# A nanobody against an MmcQ/YjbR family protein

The binder, a nanobody, covered a surface of methionines, aromatic rings and charged side chains, spread over strands and loops of an MmcQ/YjbR family DNA-binding protein from Alteromonadaceae. All structures and binding effects described here were computed, not measured in a laboratory.

Target sequence: MNFEHFIQPFITSEELALSTMMGTSCLRFKGEFVSMYFAKEESLIVKLSPNRVNELIENGEGYEFNYTKKRFKEWVLIPLDFEESFGGYVDEAIDYAKLKVD

Starting nanobody: EVQLQASGGGFVQPGGSLRLSCAASGSTDSIDNIGWFRQAPGKEREFVSAISLEDPSISYYADSVKGRFTISRDNSKNTVYLQMNSLRAEDTATYYCAPFLVFLDDDGYDYWGQGTQVTVSS

The predicted pose of the binder on its target:
């Protein structure tokens, strides 16, 4: 999955930025983390409200993200199996980021 | 699961050198990169340097430390080092090591530990 190519259509304003650090690309809105592709789990990561994350997990649409003993309550892993839905989740994550920075 | 512990800080004069160590306990198989981050009082945490555990020739540096700092790791992937040369007063901070993903989220992982203090003063 080429995240930089996938994500380019979503960068519709100067407030959305593709940021690359340590060979990893992520989408940010005014600096707020929005999304990245996590190749180790073959999954898209999107940042959403804790309630929405839990809903996706309960519905079997996503998985919780645990990293070095910590659960990231606002991060959800969307498996590559659901690639058709990635665009919708990125749109949701952009909207969530807009709310957090307001 | 992995735990990372930074050490090797100290007091040094401007122009001096220090070598920091980041020791992993447990397996590093779940992490791709280890990075050094620093925070001075009243300032936000900032990225310093990072290295790929699988390919140590792949490394990154913040512009403010390029040419002065060198990151490396041992062959076992259990320890990452930060050689800091030509130290300046603005390098004074608490230095932390963590996997890269912890840095991506401001609400994220508070498991930075105590870090190791570097103080550069005449």
């Amino acid at each position: 999955m080429n995240f930089e190519h996938f994500i380019q259509p979503f960068i519709t304003s100067e407030e959305l930025a593709l940021s690359t650090m340590m060979g990893t690309s992520c989408l940010r809105f005014k600096g707020e983390f929005v999304s990245m592709y996590f190749a180790k789990e073959e999954s898209l990561i999107v940042k959403l409200s804790p309630n929405r994350v839990n809903e996706l997990i309960e519905n079997g649409e996503g998985y919780e993200f645990n990293y070095t003993k910590k659960r990231f309550k606002e991060w959800v892993l969307i498996p590559l199996d659901f690639e058709e839905s990635f665009g919708g989740y990125v749109d949701e994550a952009i909207d969530y980021a807009k709310l957090k920075v307001d | 699961e992995v735990q990372l512990q930074a050490s090797g800080g100290g007091f040094v004069q401007p122009g001096g050198s220090l070598r920091l160590s980041c020791a992993a306990s447990g397996s590093t198989d779940s992490i791709d990169n280890i990075g050094w981050f620093r925070q001075a009082p009243g300032k936000e945490r900032e990225f310093v340097s990072a290295i790929s555990l699988e390919d140590p020739s792949i490394s990154y540096y913040a512009d403010s430390v390029k040419g002065r700092f060198t990151i490396s790791r041992d062959n076992s992937k259990n320890t990452v080092y930060l050689q800091m040369n030509s130290l300046r007063a603005e390098d004074t901070a608490t230095y932390y090591c963590a996997p890269f993903l912890v840095f991506l989220d401001d609400d994220g992982y508070d498991y930075w530990g105590q870090g190791t203090q570097v103080t550069v003063s005449s």

Residues are numbered sequentially along each chain, not by an antibody scheme. Every mutation was made in the binder and compared with the working design, the best obtained up to that point.

## Step 1: Position 31

The binder was modified with asparagine in place of Ile31, and its predicted affinity fell. This CDR1 isoleucine had rested against target Tyr67, a ring that a polar amide would probably cover less well. The variant could not be placed reliably.

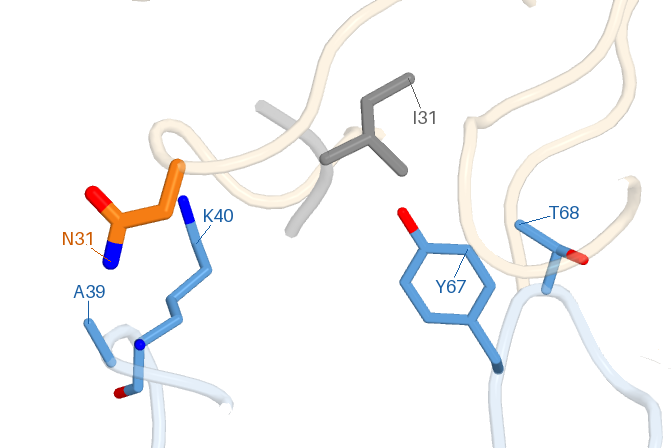
Asparagine in place of Ile31, overlaid on the earlier pose near target Lys40 and Tyr67, with the old side chain gray, the new one orange and target residues blue. Throughout, dashed lines are the polar contacts of just the one model drawn; the description keeps to bonds found in a majority of the models.

## Step 2: Positions 30, 31, 99 and 110

With arginine in place of Ser30, valine in place of Ile31, threonine in place of Pro99 and tryptophan in place of Asp110, predicted affinity declined. Ile31 and Pro99 had both leaned on target Tyr67, but no dependable model emerged and no single mutation could be blamed.

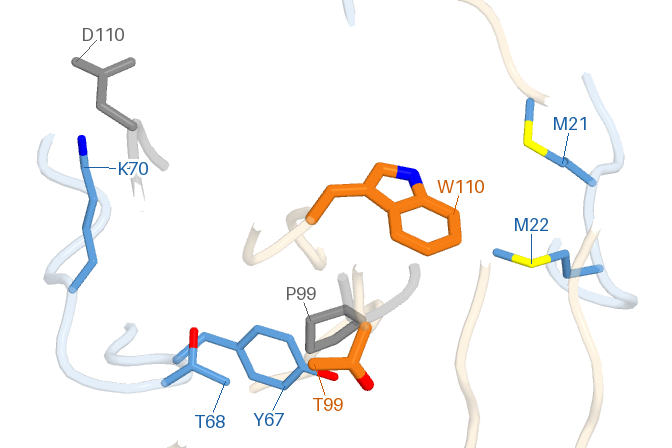
Trp110 and Thr99, overlaid on the earlier pose near target Tyr67, Thr68 and Lys70.

## Step 3: Position 31

Tyrosine in place of Ile31 gave a looser predicted binder. Its placement was uncertain, but together with step 1 it suggested that an aliphatic side chain suited the spot beside target Tyr67 better than an amide or a bulky ring.

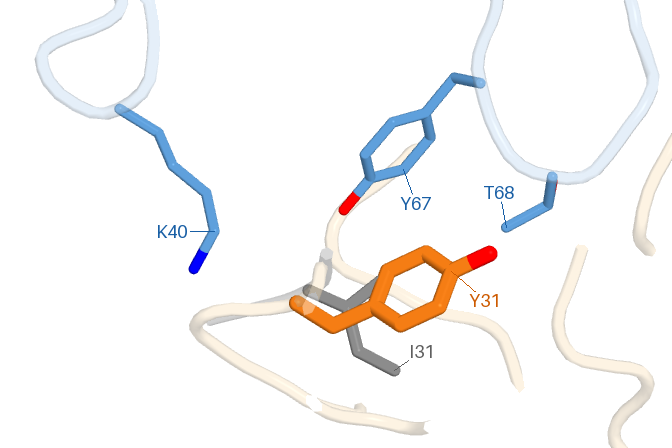
Tyrosine in place of Ile31, overlaid on the earlier pose near target Tyr67 and Thr68.

## Step 4: Position 109

With aspartate in place of Tyr109, the complex was predicted to form more readily. The CDR3 tyrosine had lain against target Lys70. The aspartate formed a salt bridge with that lysine, as did binder Asp107, so complementary charge probably explained the gain. This became the working design.

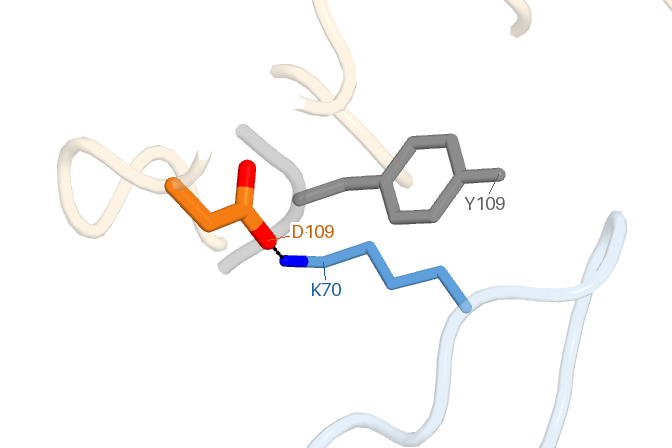
Aspartate in place of Tyr109 beside target Lys70, with the old binder overlaid on the new pose.

## Step 5: Position 101

Tryptophan was introduced in place of Leu101, and predicted affinity fell sharply. The CDR3 leucine had nestled among target Met36, Phe38, Phe65, Tyr67 and Trp75. An indole was probably too large for this hydrophobic hollow, although no reliable structure confirmed it.

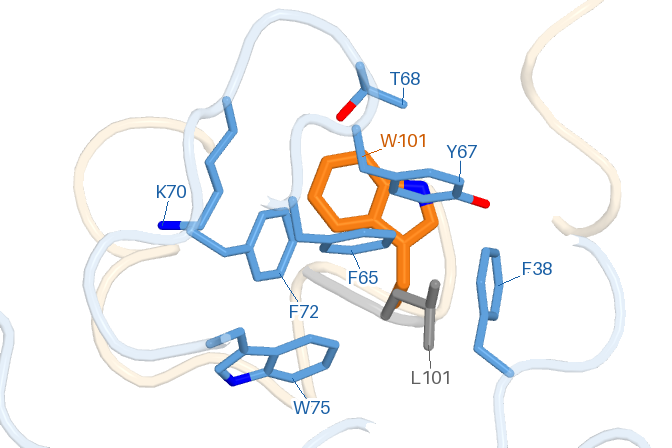
Tryptophan in place of Leu101, overlaid on the earlier pose near target Phe38, Phe65, Tyr67 and Trp75.

## Step 6: Positions 33, 104, 105 and 109

For the variant with tyrosine in place of Asn33, valine in place of Leu104, phenylalanine in place of Asp105 and tryptophan in place of Asp109, computed affinity declined steeply. It could not be positioned with confidence. It lacked the salt bridges from Asp105 and Asp109 to target Lys70 and shortened a side chain touching target Phe33 and Trp75, any of which might have mattered.

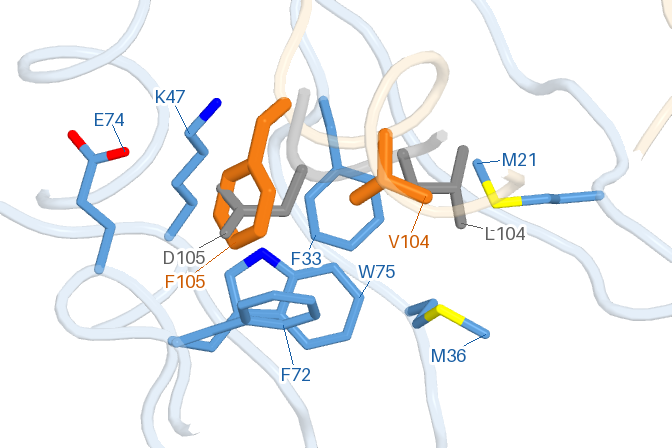
Phe105 and Val104, with target Phe33, Phe72 and Trp75.

## Step 7: Position 102

Histidine in place of Val102 was predicted to bind about as tightly as the working design. Valine had only grazed the target, whereas histidine met target Tyr67, Lys70 and Phe72 and hydrogen-bonded to Thr68. The added contacts brought no evident benefit, and valine stayed.

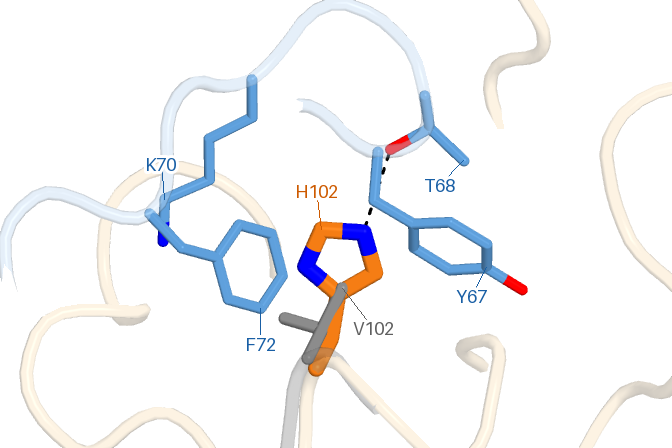
Histidine in place of Val102, with target Tyr67, Thr68, Lys70 and Phe72.

## Step 8: Position 111

With serine in place of Tyr111, the modelled complex formed less readily. The CDR3 ring had rested on target Lys70. Serine hydrogen-bonded to the same lysine, which apparently did not make up for the lost surface.

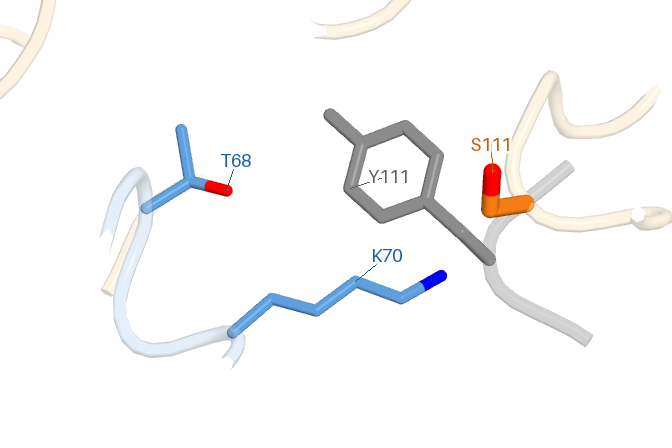
Serine in place of Tyr111, with target Thr68 and Lys70.

## Step 9: Position 100

The binder received glutamate in place of Phe100, and its expected affinity fell. The CDR3 phenylalanine had covered target Met21 and Met22. Glutamate kept Met22 and hydrogen-bonded to target Tyr67, but a charge probably suited the methionines poorly. Binder Asp105 and Asp107 also lost their salt bridges to target Lys70.

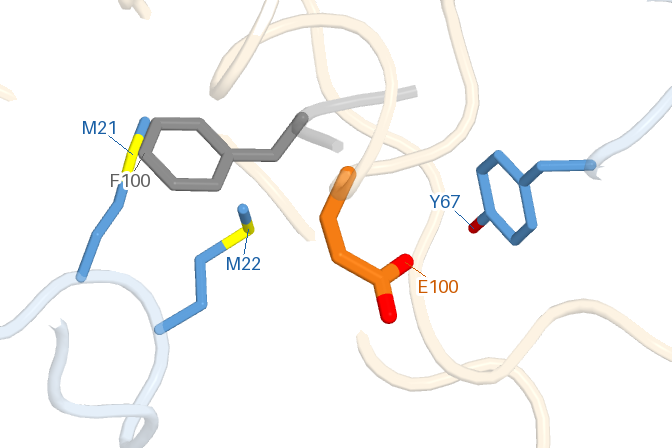
Glutamate in place of Phe100, with target Met21, Met22 and Tyr67.

## Step 10: Position 99

For leucine in place of Pro99, predicted affinity declined greatly, and no trustworthy complex was obtained. Proline had sat against target Tyr67, and its compact ring may also have held CDR3 in shape.

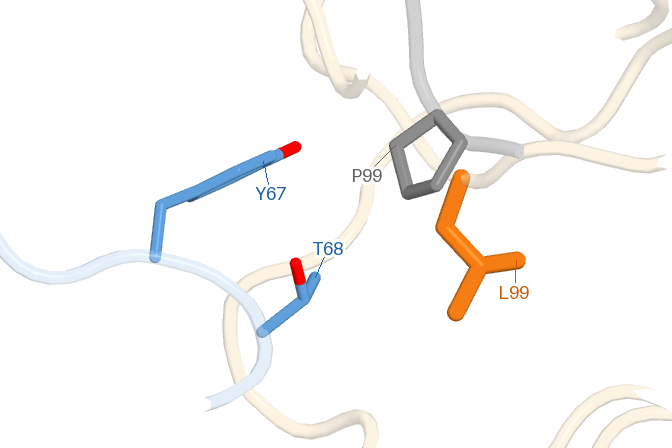
Leucine in place of Pro99, overlaid on the earlier pose near target Tyr67 and Thr68.

## Step 11: Positions 32, 99, 102 and 109

Valine in place of Asp32, valine in place of Pro99, arginine in place of Val102 and tryptophan in place of Asp109 gave a far looser predicted binder. Its position was unresolved. Losing the proline, losing a salt bridge to target Lys70 and adding a positive charge nearby were all plausible causes.

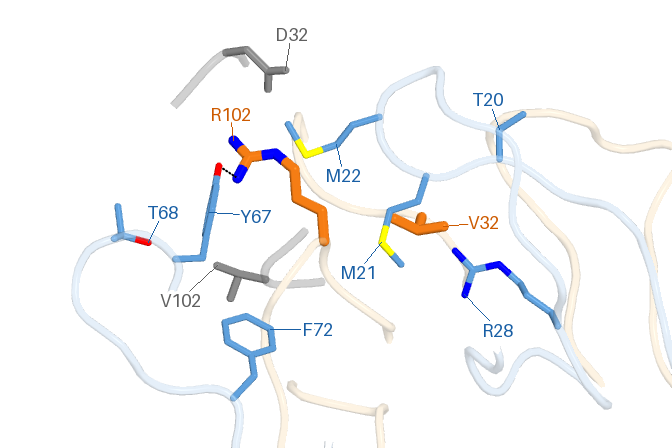
Arg102 and Val32, with target Met21, Tyr67, Thr68 and Phe72.

## Step 12: Position 30

With tyrosine in place of Ser30, the complex was expected to form more readily. The CDR1 serine had only brushed target Tyr67. Tyrosine reached target Phe38, Glu41 and Tyr67 and hydrogen-bonded to Glu41, apparently filling unused space. It was carried forward alongside Asp109.

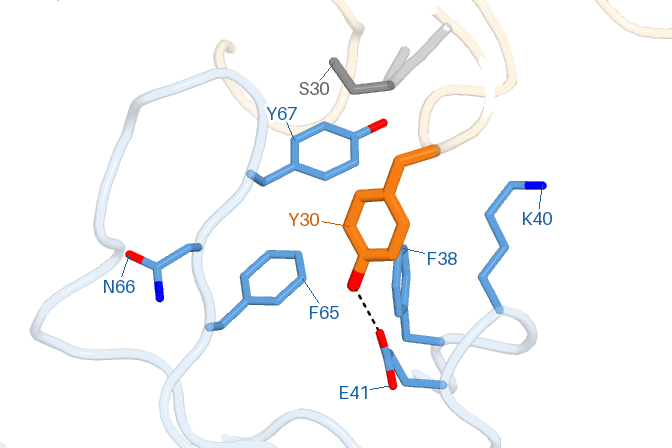
Tyrosine in place of Ser30, with target Phe38, Glu41 and Tyr67.

## Step 13: Position 103

Glutamate was put in place of Phe103, and modelled affinity fell sharply. Neither side chain touched the target consistently, so direct contacts did not explain the result. CDR3 may have shifted, since binder Leu101 left target Phe65 and binder Asp107 lost its salt bridge to target Lys70.

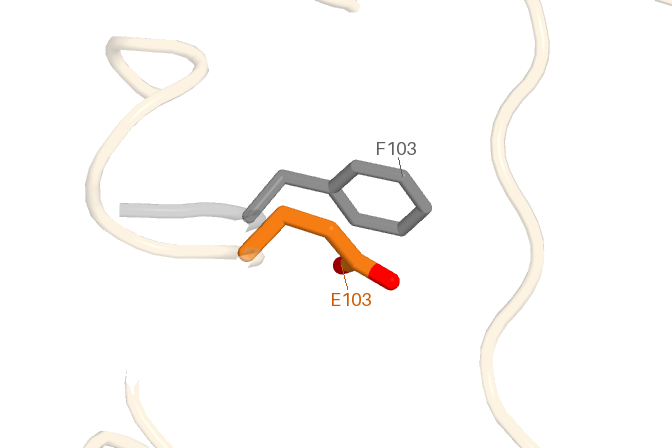
Glutamate in place of Phe103, with no target residue close enough to be drawn.

## Step 14: Position 106

For serine in place of Asp106, predicted affinity declined. The CDR3 aspartate had no lasting partner, and serine only skimmed target Lys47. The cost may have been indirect, as binder Ile31 and Leu104 parted from target Tyr67 and Trp75, respectively.

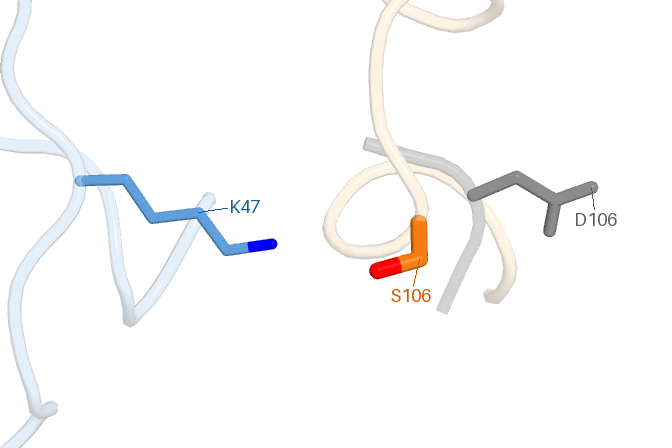
Serine in place of Asp106, with target Lys47.

## Step 15: Position 111

Glutamine in place of Tyr111 produced a looser binder in the predictions. Tyrosine had by now lain against target Thr68 and Lys70 and hydrogen-bonded to Thr68, while glutamine held neither. As in step 8, the ring seemed to matter.

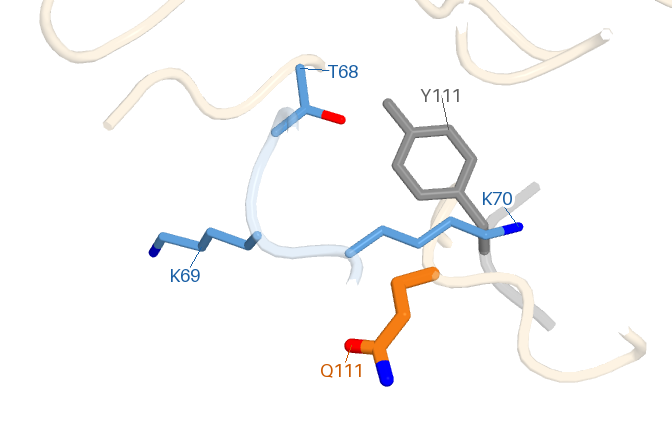
Glutamine in place of Tyr111, with target Thr68, Lys69 and Lys70.

## Step 16: Positions 50, 101, 105 and 107

With tyrosine in place of Ala50, valine in place of Leu101, phenylalanine in place of Asp105 and tyrosine in place of Asp107, the complex was predicted to form far less readily. No credible arrangement was found. The mutations enlarged a CDR2 residue beside target Met22, shortened the leucine in the hollow and removed salt bridges to target Lys47 and Lys70, and these effects could not be separated.

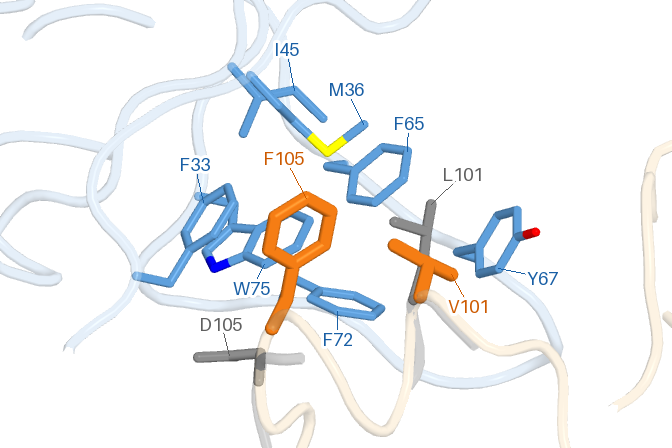
Phe105 and Val101, overlaid on the earlier pose near target Phe65, Tyr67, Phe72 and Trp75.

## Step 17: Positions 31, 100, 103 and 106

The binder was given leucine in place of Ile31, proline in place of Phe100, glutamate in place of Phe103 and serine in place of Asp106, and its predicted affinity rose. Leu31 met target Thr68 instead of Tyr67, and Pro100 kept the contact with target Met21 and Met22. Glu103 now formed a salt bridge with target Arg28, while Ser106 hydrogen-bonded to target Lys47, Glu74 and Lys100.

The last two mutations had each been unfavorable alone, so a reshaped CDR3 may have brought them within reach of their partners. No single mutation could take the credit, and all four entered the working design.

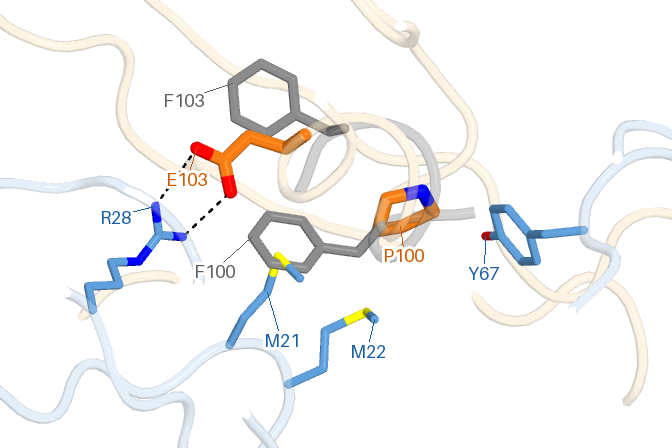
Pro100 and Glu103, with target Met21, Met22, Arg28 and Tyr67.

## Step 18: Positions 30, 52, 101 and 106

With serine in place of Tyr30, aspartate in place of Ser52, phenylalanine in place of Leu101 and aspartate in place of Ser106, computed affinity declined steeply. The variant had no well-defined placement. It gave up Tyr30, now against target Thr68 and Lys69, and the serine's hydrogen bonds, and it may have crowded target Phe65 and Tyr67. Each one's share remained unknown.

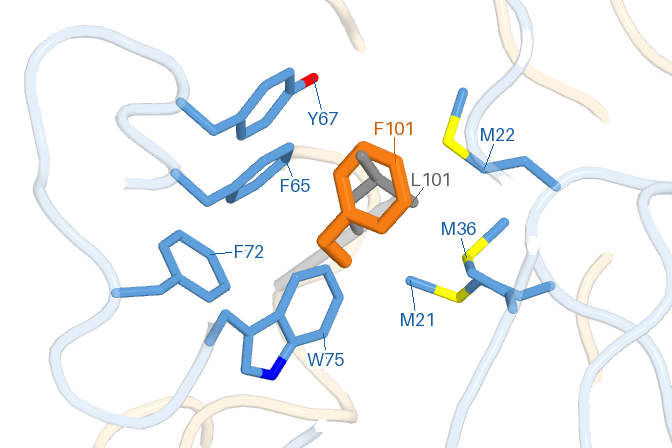
Phenylalanine in place of Leu101, with target Met36, Phe65, Tyr67 and Trp75.

## Step 19: Position 104

Alanine in place of Leu104 gave a much looser predicted binder. The CDR3 leucine had touched target Met21, Cys26, Phe33, Met36 and Trp75. Alanine kept Phe33, Trp75 and a backbone hydrogen bond to target Lys47 but lost the rest, which pointed to an underfilled hydrophobic pocket.

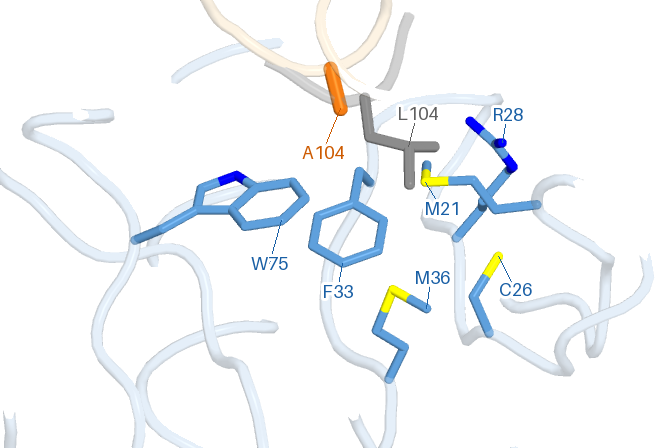
Alanine in place of Leu104, with target Met21, Cys26, Phe33, Met36 and Trp75.

## What the target favored

The best design was that of step 17, which differed from the start by Tyr30, Leu31, Pro100, Glu103, Ser106 and Asp109. It was predicted to bind far better than the start, with moderate confidence in its modelled interface.

Final nanobody: EVQLQASGGGFVQPGGSLRLSCAASGSTDYLDNIGWFRQAPGKEREFVSAISLEDPSISYYADSVKGRFTISRDNSKNTVYLQMNSLRAEDTATYYCAPPLVELDSDGDDYWGQGTQVTVSS

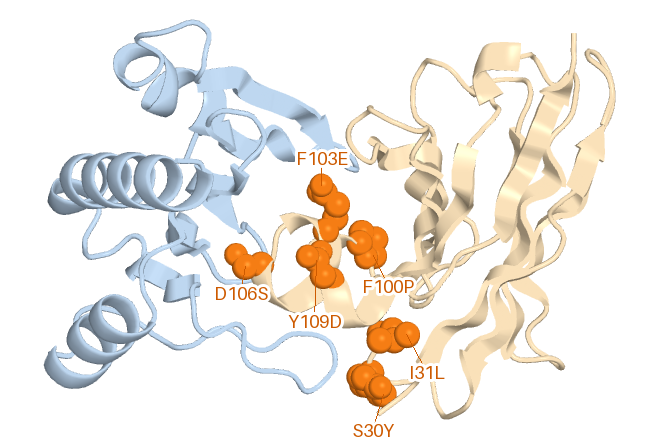
The final complex, with the target pale blue, the binder pale orange and side chains that differ from the start as orange spheres.

The predictions favored a well-fitted hydrophobic center in CDR3: Leu101 against target Phe65 and Tyr67, Leu104 in the pocket by target Phe33 and Trp75, and Pro99 beside target Tyr67. Target Met21 and Met22 suited nonpolar cover from binder position 100 and framework residues Phe37 and Phe47. At the edges, tyrosine was preferred at binder positions 30 and 111, and an aliphatic side chain at 31.

Acidic residues near target Lys70 were also favored, first Asp109 and, in the final model, Asp105, which supplied the salt bridge there. Glu103 and Ser106 paid off only within the combination of step 17. The predictions argued against enlarging Leu101, shrinking Leu104, replacing Pro99, putting glutamate at position 100 or trading Tyr111 for a smaller polar residue.